Antibody substitutions against a bacterial response regulatory domain-containing protein

Target sequence: MIRERARETVLRKVLIADPKMALPDELSTFFQKRDITIIGVANMKETLLTLQKDAVDVMILGSSMLGEDCSLIPIVKGIQHSIPIIVCADVNSPELERCARQKGIFFYHIKSFGNQDLEMAIEGALQKSSRQ

Starting antibody Fv (heavy chain H: and light chain L:, each numbered sequentially; target residues take no prefix): VH: EVQLQESGPSLVKPSQTLSLTCSVTGDSDSGYDLSWIRKFPGNKLEYMGYINPYDFPVYHPSLKSRISITRDTSKNQHYLQLSSVTTEDTATYYCANEDLDYWGEGTLVTVSA VL: DIVLTQSPATLSVTPGDSVSLSCRASQSIDSYLHWYQQKSHESPRLLIKYASELESGIPSRFSGSGSGTDFTLSINSVETEDFGMYFCQQAFHRPYTFGGGTKLEIK

In silico complex, binder last:
Amino acid sequence: MIRERARETVLRKVLIADPKMALPDELSTFFQKRDITIIGVANMKETLLTLQKDAVDVMILGSSMLGEDCSLIPIVKGIQHSIPIIVCADVNSPELERCARQKGIFFYHIKSFGNQDLEMAIEGALQKSSRQ
Amino acid sequence: EVQLQESGPSLVKPSQTLSLTCSVTGDSDSGYDLSWIRKFPGNKLEYMGYINPYDFPVYHPSLKSRISITRDTSKNQHYLQLSSVTTEDTATYYCANEDLDYWGEGTLVTVSA
Amino acid sequence: DIVLTQSPATLSVTPGDSVSLSCRASQSIDSYLHWYQQKSHESPRLLIKYASELESGIPSRFSGSGSGTDFTLSINSVETEDFGMYFCQQAFHRPYTFGGGTKLEIK
Repeated sequence: MIRERARETVLRKVLIADPKMALPDELSTFFQKRDITIIGVANMKETLLTLQKDAVDVMILGSSMLGEDCSLIPIVKGIQHSIPIIVCADVNSPELERCARQKGIFFYHIKSFGNQDLEMAIEGALQKSSRQ
Repeated sequence: EVQLQESGPSLVKPSQTLSLTCSVTGDSDSGYDLSWIRKFPGNKLEYMGYINPYDFPVYHPSLKSRISITRDTSKNQHYLQLSSVTTEDTATYYCANEDLDYWGEGTLVTVSA
Repeated sequence: DIVLTQSPATLSVTPGDSVSLSCRASQSIDSYLHWYQQKSHESPRLLIKYASELESGIPSRFSGSGSGTDFTLSINSVETEDFGMYFCQQAFHRPYTFGGGTKLEIK
């Protein structure tokens, strides 16, 4: 059973699309402890290329990359339909939150609220990922 | 256009579980967040929680130990369960979209011995 | 939790009067405040979002103003269909919270 579980452990991949996102030490530790592979991209081109090449379990999307009318969200879903998307915003912006939620996201995170709710959201999103 | 309708028992005894259904018609339920709100006697409104398009619930901290919000996308239905109810849980219960701009008609639930 | 305090609790007016309803937040919520109307036996109806944006289909006699902690809903020339309860709701922090309501009633 232990060897079977170890062989069945698939490395989970989290795509972080945010050129402005700094990973706090607590969040970096969270990923390391769980053997989560992090892929960082800084622009739309890299984001789209990565999604077309790799099966990604969860996407963390910086609010600066959403584009007009939050258009990046439906574009990403067009490539990986069931991908859970967590939007991370630098500033409190309920108008932007509403825009993002109308496009169907997993969670809207405000960076100034600390990482505990973000970690909860990442674990929940990994459980709901269609790659499982 | 989205339409929301709450249903369930109007009378629940103390210590039992309150169970309500919100039926969604009109638009596809794909990507749709649903919230539950209740209005107490005396016109106090309380936001109870929501469930996201991925079946992940987020609850009001004061209710977290007693509340369950779930959904069945094949039926376009969302469910509220509130356990261990007391007379203080007597309220009109509403479902609404995440932005609270579309509300159901509401259903009065009385908790009484 | 962010507490919203609405005043007055009851406002008695004659149709044709102009009125203002107050909502005060316990901390700054920028402009992230919404106003709802609820008539007897009806669900809440969104009137104003983000303090001042009139919702589609709402008569122009309704307007909202304010930011930070002090917010006002104004009704110019109250009509008979305007009587009922009015609630403010903050959309700044979860959990969202509501004010206690103002009852607008006929004098």

Every structure and every effect on binding described here is a computational prediction, not a measurement.

Design 1. H:Phe56Tyr and H:Glu98Asp together are predicted to be beneficial relative to the starting antibody. In CDR-H2, H:Phe56 lies against Phe106 and Gly124 of the target. Tyrosine keeps the ring and these contacts, adds a hydroxyl, and also reaches Lys128. In CDR-H3, H:Glu98 rests on Arg101 and forms a salt bridge with it; the shorter aspartate keeps the bridge but gives up the packing. Either substitution could account for the gain, and this variant becomes the working design with both in place.

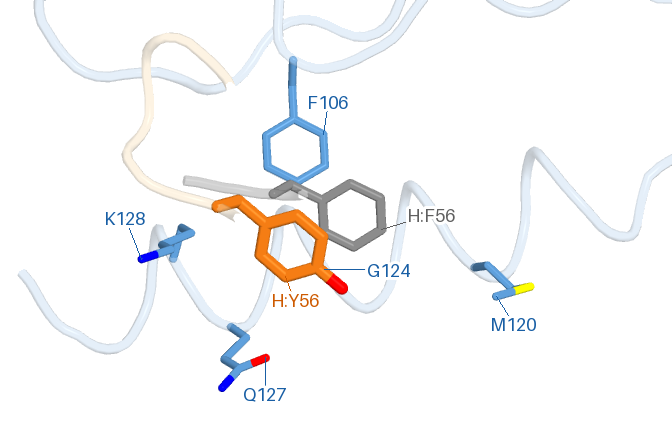
H:Phe56Tyr near target Phe106, Gly124 and Lys128, with the old side chain in gray, the new one in orange and target residues in blue. These views use one predicted model apiece and draw its polar contacts as dashes; the discussion ignores those that don't recur across predictions.

Design 2. L:Tyr50Phe is expected to reduce affinity. This CDR-L2 residue sits against Pro94 whether it is tyrosine or phenylalanine, so the contacts do not explain the loss. Chemically, only the hydroxyl is removed, which leaves an equally bulky but less polar ring. The working design keeps its tyrosine.

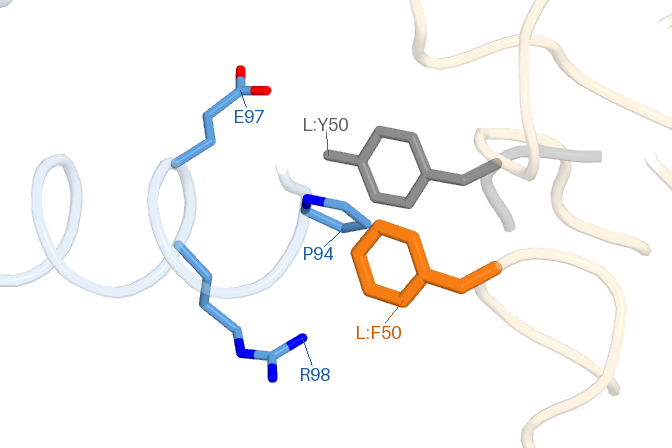
L:Tyr50Phe with target Pro94, Glu97 and Arg98.

Design 3. With L:Lys49Trp, the antibody is predicted to bind far more weakly. The framework lysine lies close to Arg98, and removing one of these like charges might seem helpful. However, the variant yields no reliable model of the complex, so its new contacts cannot be read. A large, rigid indole may simply not fit here. The substitution is dropped.

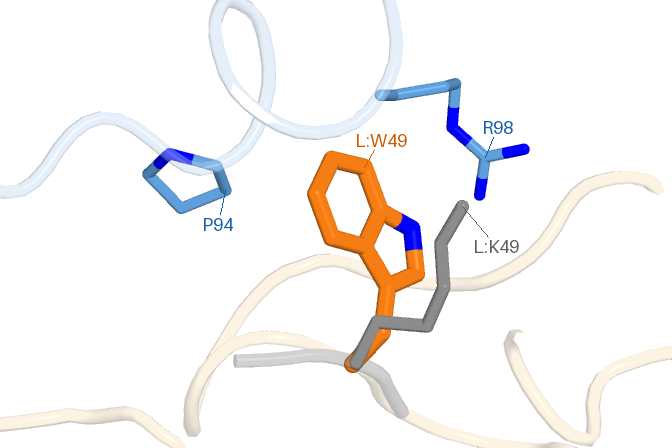
L:Lys49Trp laid onto the earlier design's pose, beside target Pro94 and Arg98.

Design 4. H:Asn52Ser is predicted to be strongly deleterious. The CDR-H2 asparagine touches Phe106 and hydrogen bonds to its backbone, whereas the serine variant cannot be placed on the target with confidence. Serine can also form hydrogen bonds, but it is shorter and probably fails to reach the same partner. Asparagine stays.

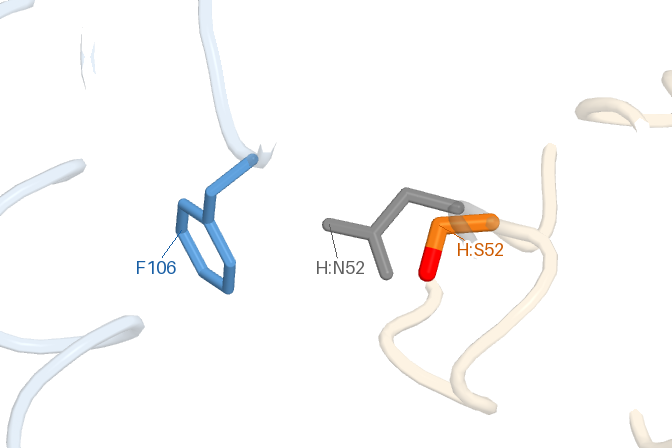
H:Asn52Ser superimposed on the earlier design's pose, next to target Phe106.

Design 5. H:Tyr54Met is expected to reduce affinity sharply. This CDR-H2 tyrosine does two jobs: it nestles against Ile83, Pro84, Ile105 and Phe106, and it hydrogen bonds to the backbone at Ile83 and Gly104. Methionine is hydrophobic but offers neither a flat ring nor a hydroxyl, which may be why no dependable binding geometry emerges. The working design is unchanged.

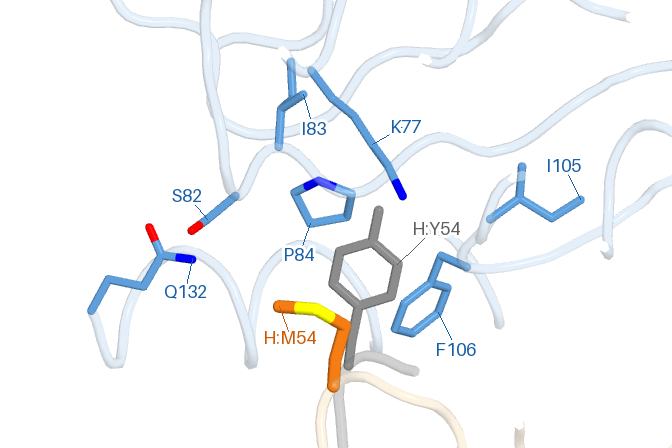
H:Tyr54Met laid onto the earlier design's pose, among target residues including Ile83, Pro84, Ile105 and Phe106.

Design 6. The L:Tyr50Val variant is predicted to bind more tightly. Tyrosine lies against Pro94, while the small, branched valine has no persistent contact with the target, so the gain is not explained by a new interaction. Taken with design 2, the result suggests that a ring here is dispensable and that less bulk may let the neighbouring loops settle better. This becomes the working design.

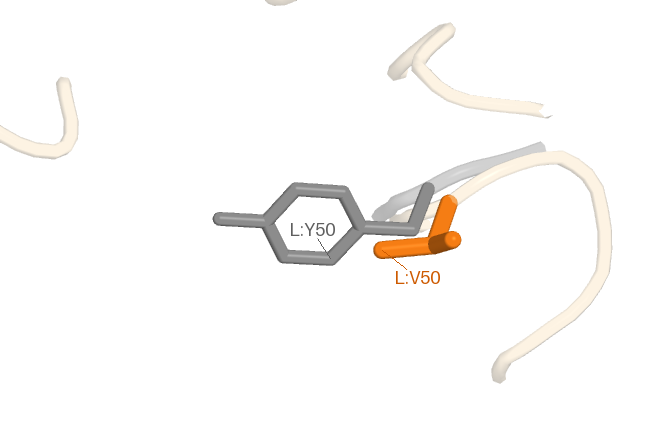
L:Tyr50Val with the old binder laid onto the new pose, where no target residue is close enough to be drawn.

Design 7. For L:Phe92Asn, the prediction is much weaker binding. In CDR-L3, L:Phe92 uses its own backbone to hydrogen bond to target Asn92. Asparagine could in principle keep that bond, yet the variant has no well-defined placement on the target. The contact alone does not account for this; perhaps the ring helps hold the loop in shape. Phenylalanine is retained.

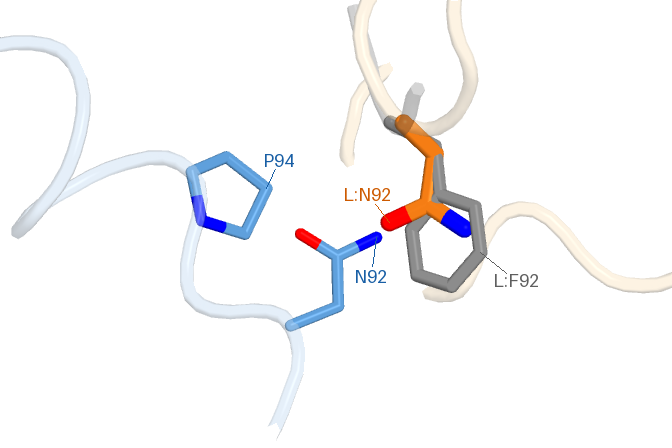
L:Phe92Asn superimposed on the earlier design's pose, near target Asn92 and Pro94.

Design 8. Combining L:Tyr32Phe with L:His93Ser is predicted to be highly deleterious. L:Tyr32, in CDR-L1, rests on Pro94 and Glu95 and hydrogen bonds to Glu95, while L:His93, in CDR-L3, lies against Phe113. The substitutions remove the hydroxyl from the first and the ring from the second, and the complex is no longer modelled reliably. The loss cannot be assigned to either alone, and neither is kept.

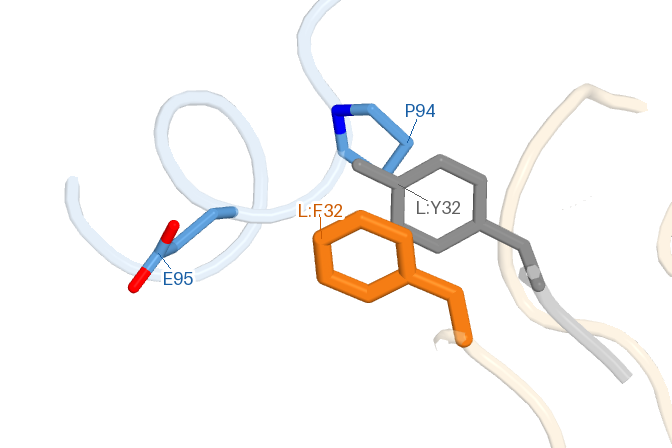
L:Tyr32Phe with target Pro94 and Glu95.

Design 9. L:Tyr32Ile on its own is expected to reduce affinity greatly. In place of the tyrosine that covers Pro94 and bonds to Glu95, it puts a shorter, branched hydrocarbon, and no convincing complex results. The position therefore matters even with L:His93 intact. A plausible reading is that this charged stretch of the target prefers a side chain with some reach and a polar tip. Tyrosine remains.

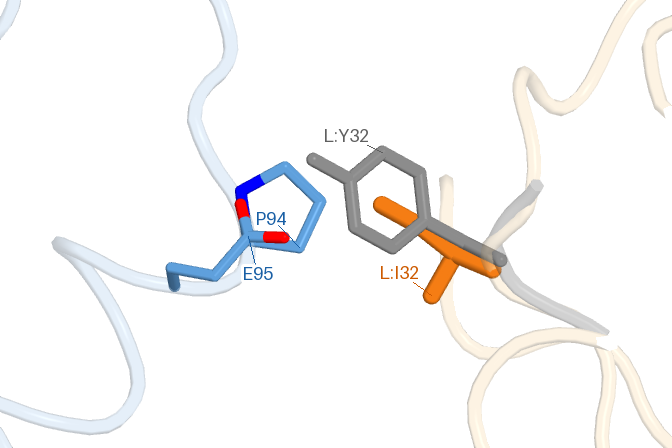
L:Tyr32Ile laid onto the earlier design's pose, beside target Pro94 and Glu95.

Design 10. The antibody carrying H:Asn52Leu is predicted to bind much more weakly. Leucine is close to asparagine in size, but its side chain cannot hydrogen bond to the backbone of Phe106, and the variant's position on the target is uncertain. Serine offers polarity without the length, and leucine length without the polarity, so the site appears to need both. The working design stands.

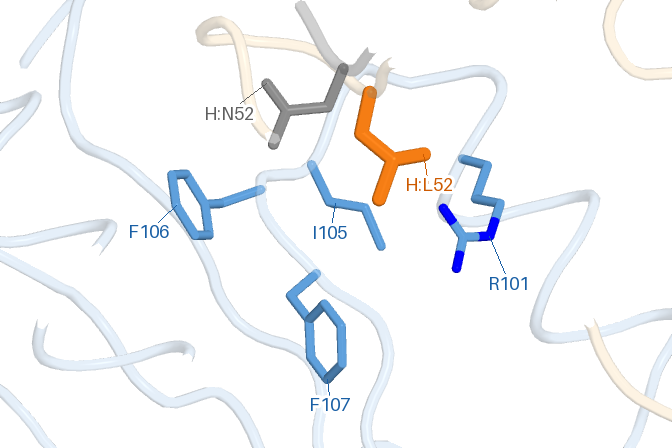
H:Asn52Leu superimposed on the earlier design's pose, with target Arg101, Ile105, Phe106 and Phe107.

Design 11. H:Asp33Tyr is expected to enhance affinity greatly. The CDR-H1 aspartate forms a salt bridge with Arg101; tyrosine instead lies against that arginine and hydrogen bonds to the backbone of Ile105. The surroundings adjust as well. H:Tyr50 now packs against Arg101 and H:Asp98 regains its salt bridge to it, which had lapsed since design 1, while H:Tyr54 loses touch with Ile105 and H:Tyr56 with Lys128. Arginine's flat, positive head pairs well with aromatic rings, so the gain probably comes from flanking it with tyrosines while another aspartate balances its charge. This is the new working design.

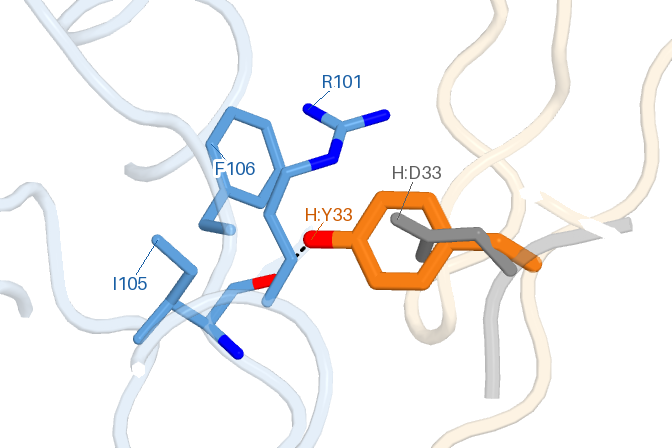
H:Asp33Tyr with target Arg101, Ile105 and Phe106.

Design 12. A strongly deleterious effect is predicted for H:Tyr33Met. Methionine has no aromatic face to offer Arg101 and no hydroxyl for the Ile105 backbone, and the variant lacks a trustworthy bound structure. Aspartate and tyrosine each make a polar interaction from this position, which suggests that hydrophobic bulk alone is not enough. Tyrosine is kept.

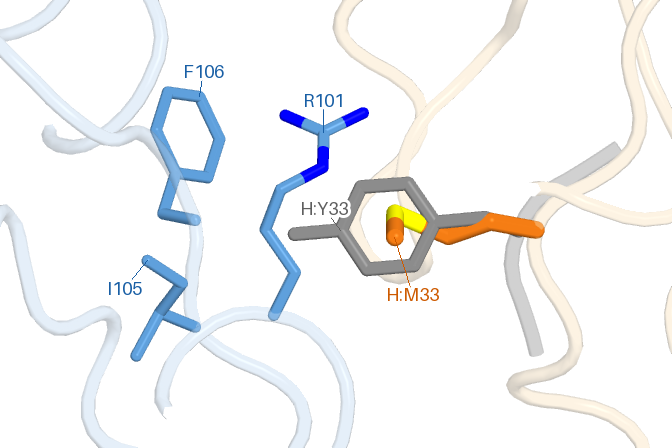
H:Tyr33Met laid onto the earlier design's pose, near target Arg101, Ile105 and Phe106.

Design 13. H:Tyr54Gly is predicted to make binding far weaker. In the working design, the tyrosine contacts Ile83, Pro84, Phe106 and Lys128 and still hydrogen bonds to the Ile83 backbone. Glycine removes the whole side chain and may also loosen the loop, and the modelled complex becomes unreliable. As with methionine, the likely cause is the loss of a ring and hydroxyl that fit this site. The substitution is not carried forward.

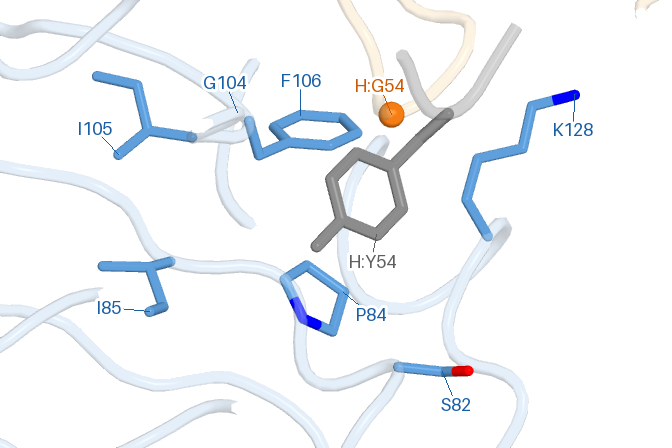
H:Tyr54Gly superimposed on the earlier design's pose, with target residues including Pro84, Ile105, Phe106 and Lys128.

Design 14. H:Gly31Glu paired with L:Tyr32Glu is predicted to be about neutral. In CDR-H1, glycine only grazes Gly104, and glutamate makes no lasting target contact. L:Tyr32, by now resting on Pro94 and Glu95 without the hydrogen bond, gives way to a glutamate that keeps the Pro94 contact and forms a salt bridge with Arg98. Meanwhile H:Asp99 loses its own bridge to Arg98, so one ion pair may merely replace another. The separate effects are unknown, but a long, polar side chain seems tolerable at L:32. Neither substitution is adopted.

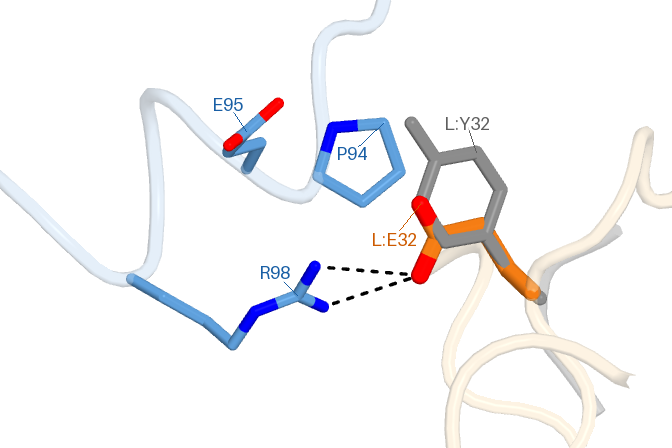
L:Tyr32Glu with target Pro94, Glu95 and Arg98.

The best overall is design 11, which carries H:Asp33Tyr, H:Phe56Tyr, H:Glu98Asp and L:Tyr50Val. It is predicted to bind far more tightly than the starting antibody, and its interface is modelled with confidence.

Final sequence: VH: EVQLQESGPSLVKPSQTLSLTCSVTGDSDSGYYLSWIRKFPGNKLEYMGYINPYDYPVYHPSLKSRISITRDTSKNQHYLQLSSVTTEDTATYYCANDDLDYWGEGTLVTVSA VL: DIVLTQSPATLSVTPGDSVSLSCRASQSIDSYLHWYQQKSHESPRLLIKVASELESGIPSRFSGSGSGTDFTLSINSVETEDFGMYFCQQAFHRPYTFGGGTKLEIK

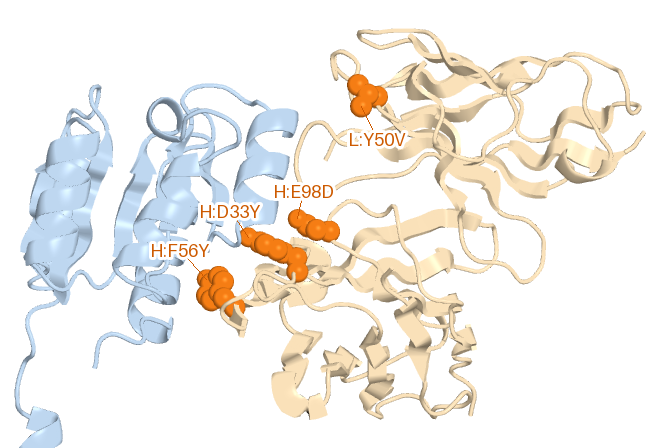
The whole final complex, with the target in pale blue, the binder in pale orange and side chains that differ from the start as orange spheres.

Against this target, the predictions favor aromatic and acidic partners for the helical arginines. H:Tyr33 and H:Tyr50 flank Arg101, H:Asp98 pairs with its charge, and H:Asp99 pairs with Arg98. They also favor side chains that reach the target's backbone: H:Tyr33 at Ile105, H:Asn52 at Phe106 and H:Tyr54 at Ile83. The rings of H:Tyr54 and H:Tyr56 cover the hydrophobic patch around Phe106.

On the light chain, the models favor tyrosine, or possibly glutamate, at L:32 against Pro94, phenylalanine at L:92, and the small valine over a ring at L:50. L:His93 against Phe113 is worth keeping, although it is never changed alone. The predictions argue against tryptophan at L:49, against shortening or removing the side chain at H:52 or H:54, and against purely nonpolar replacements at H:33, H:52, H:54 and L:32.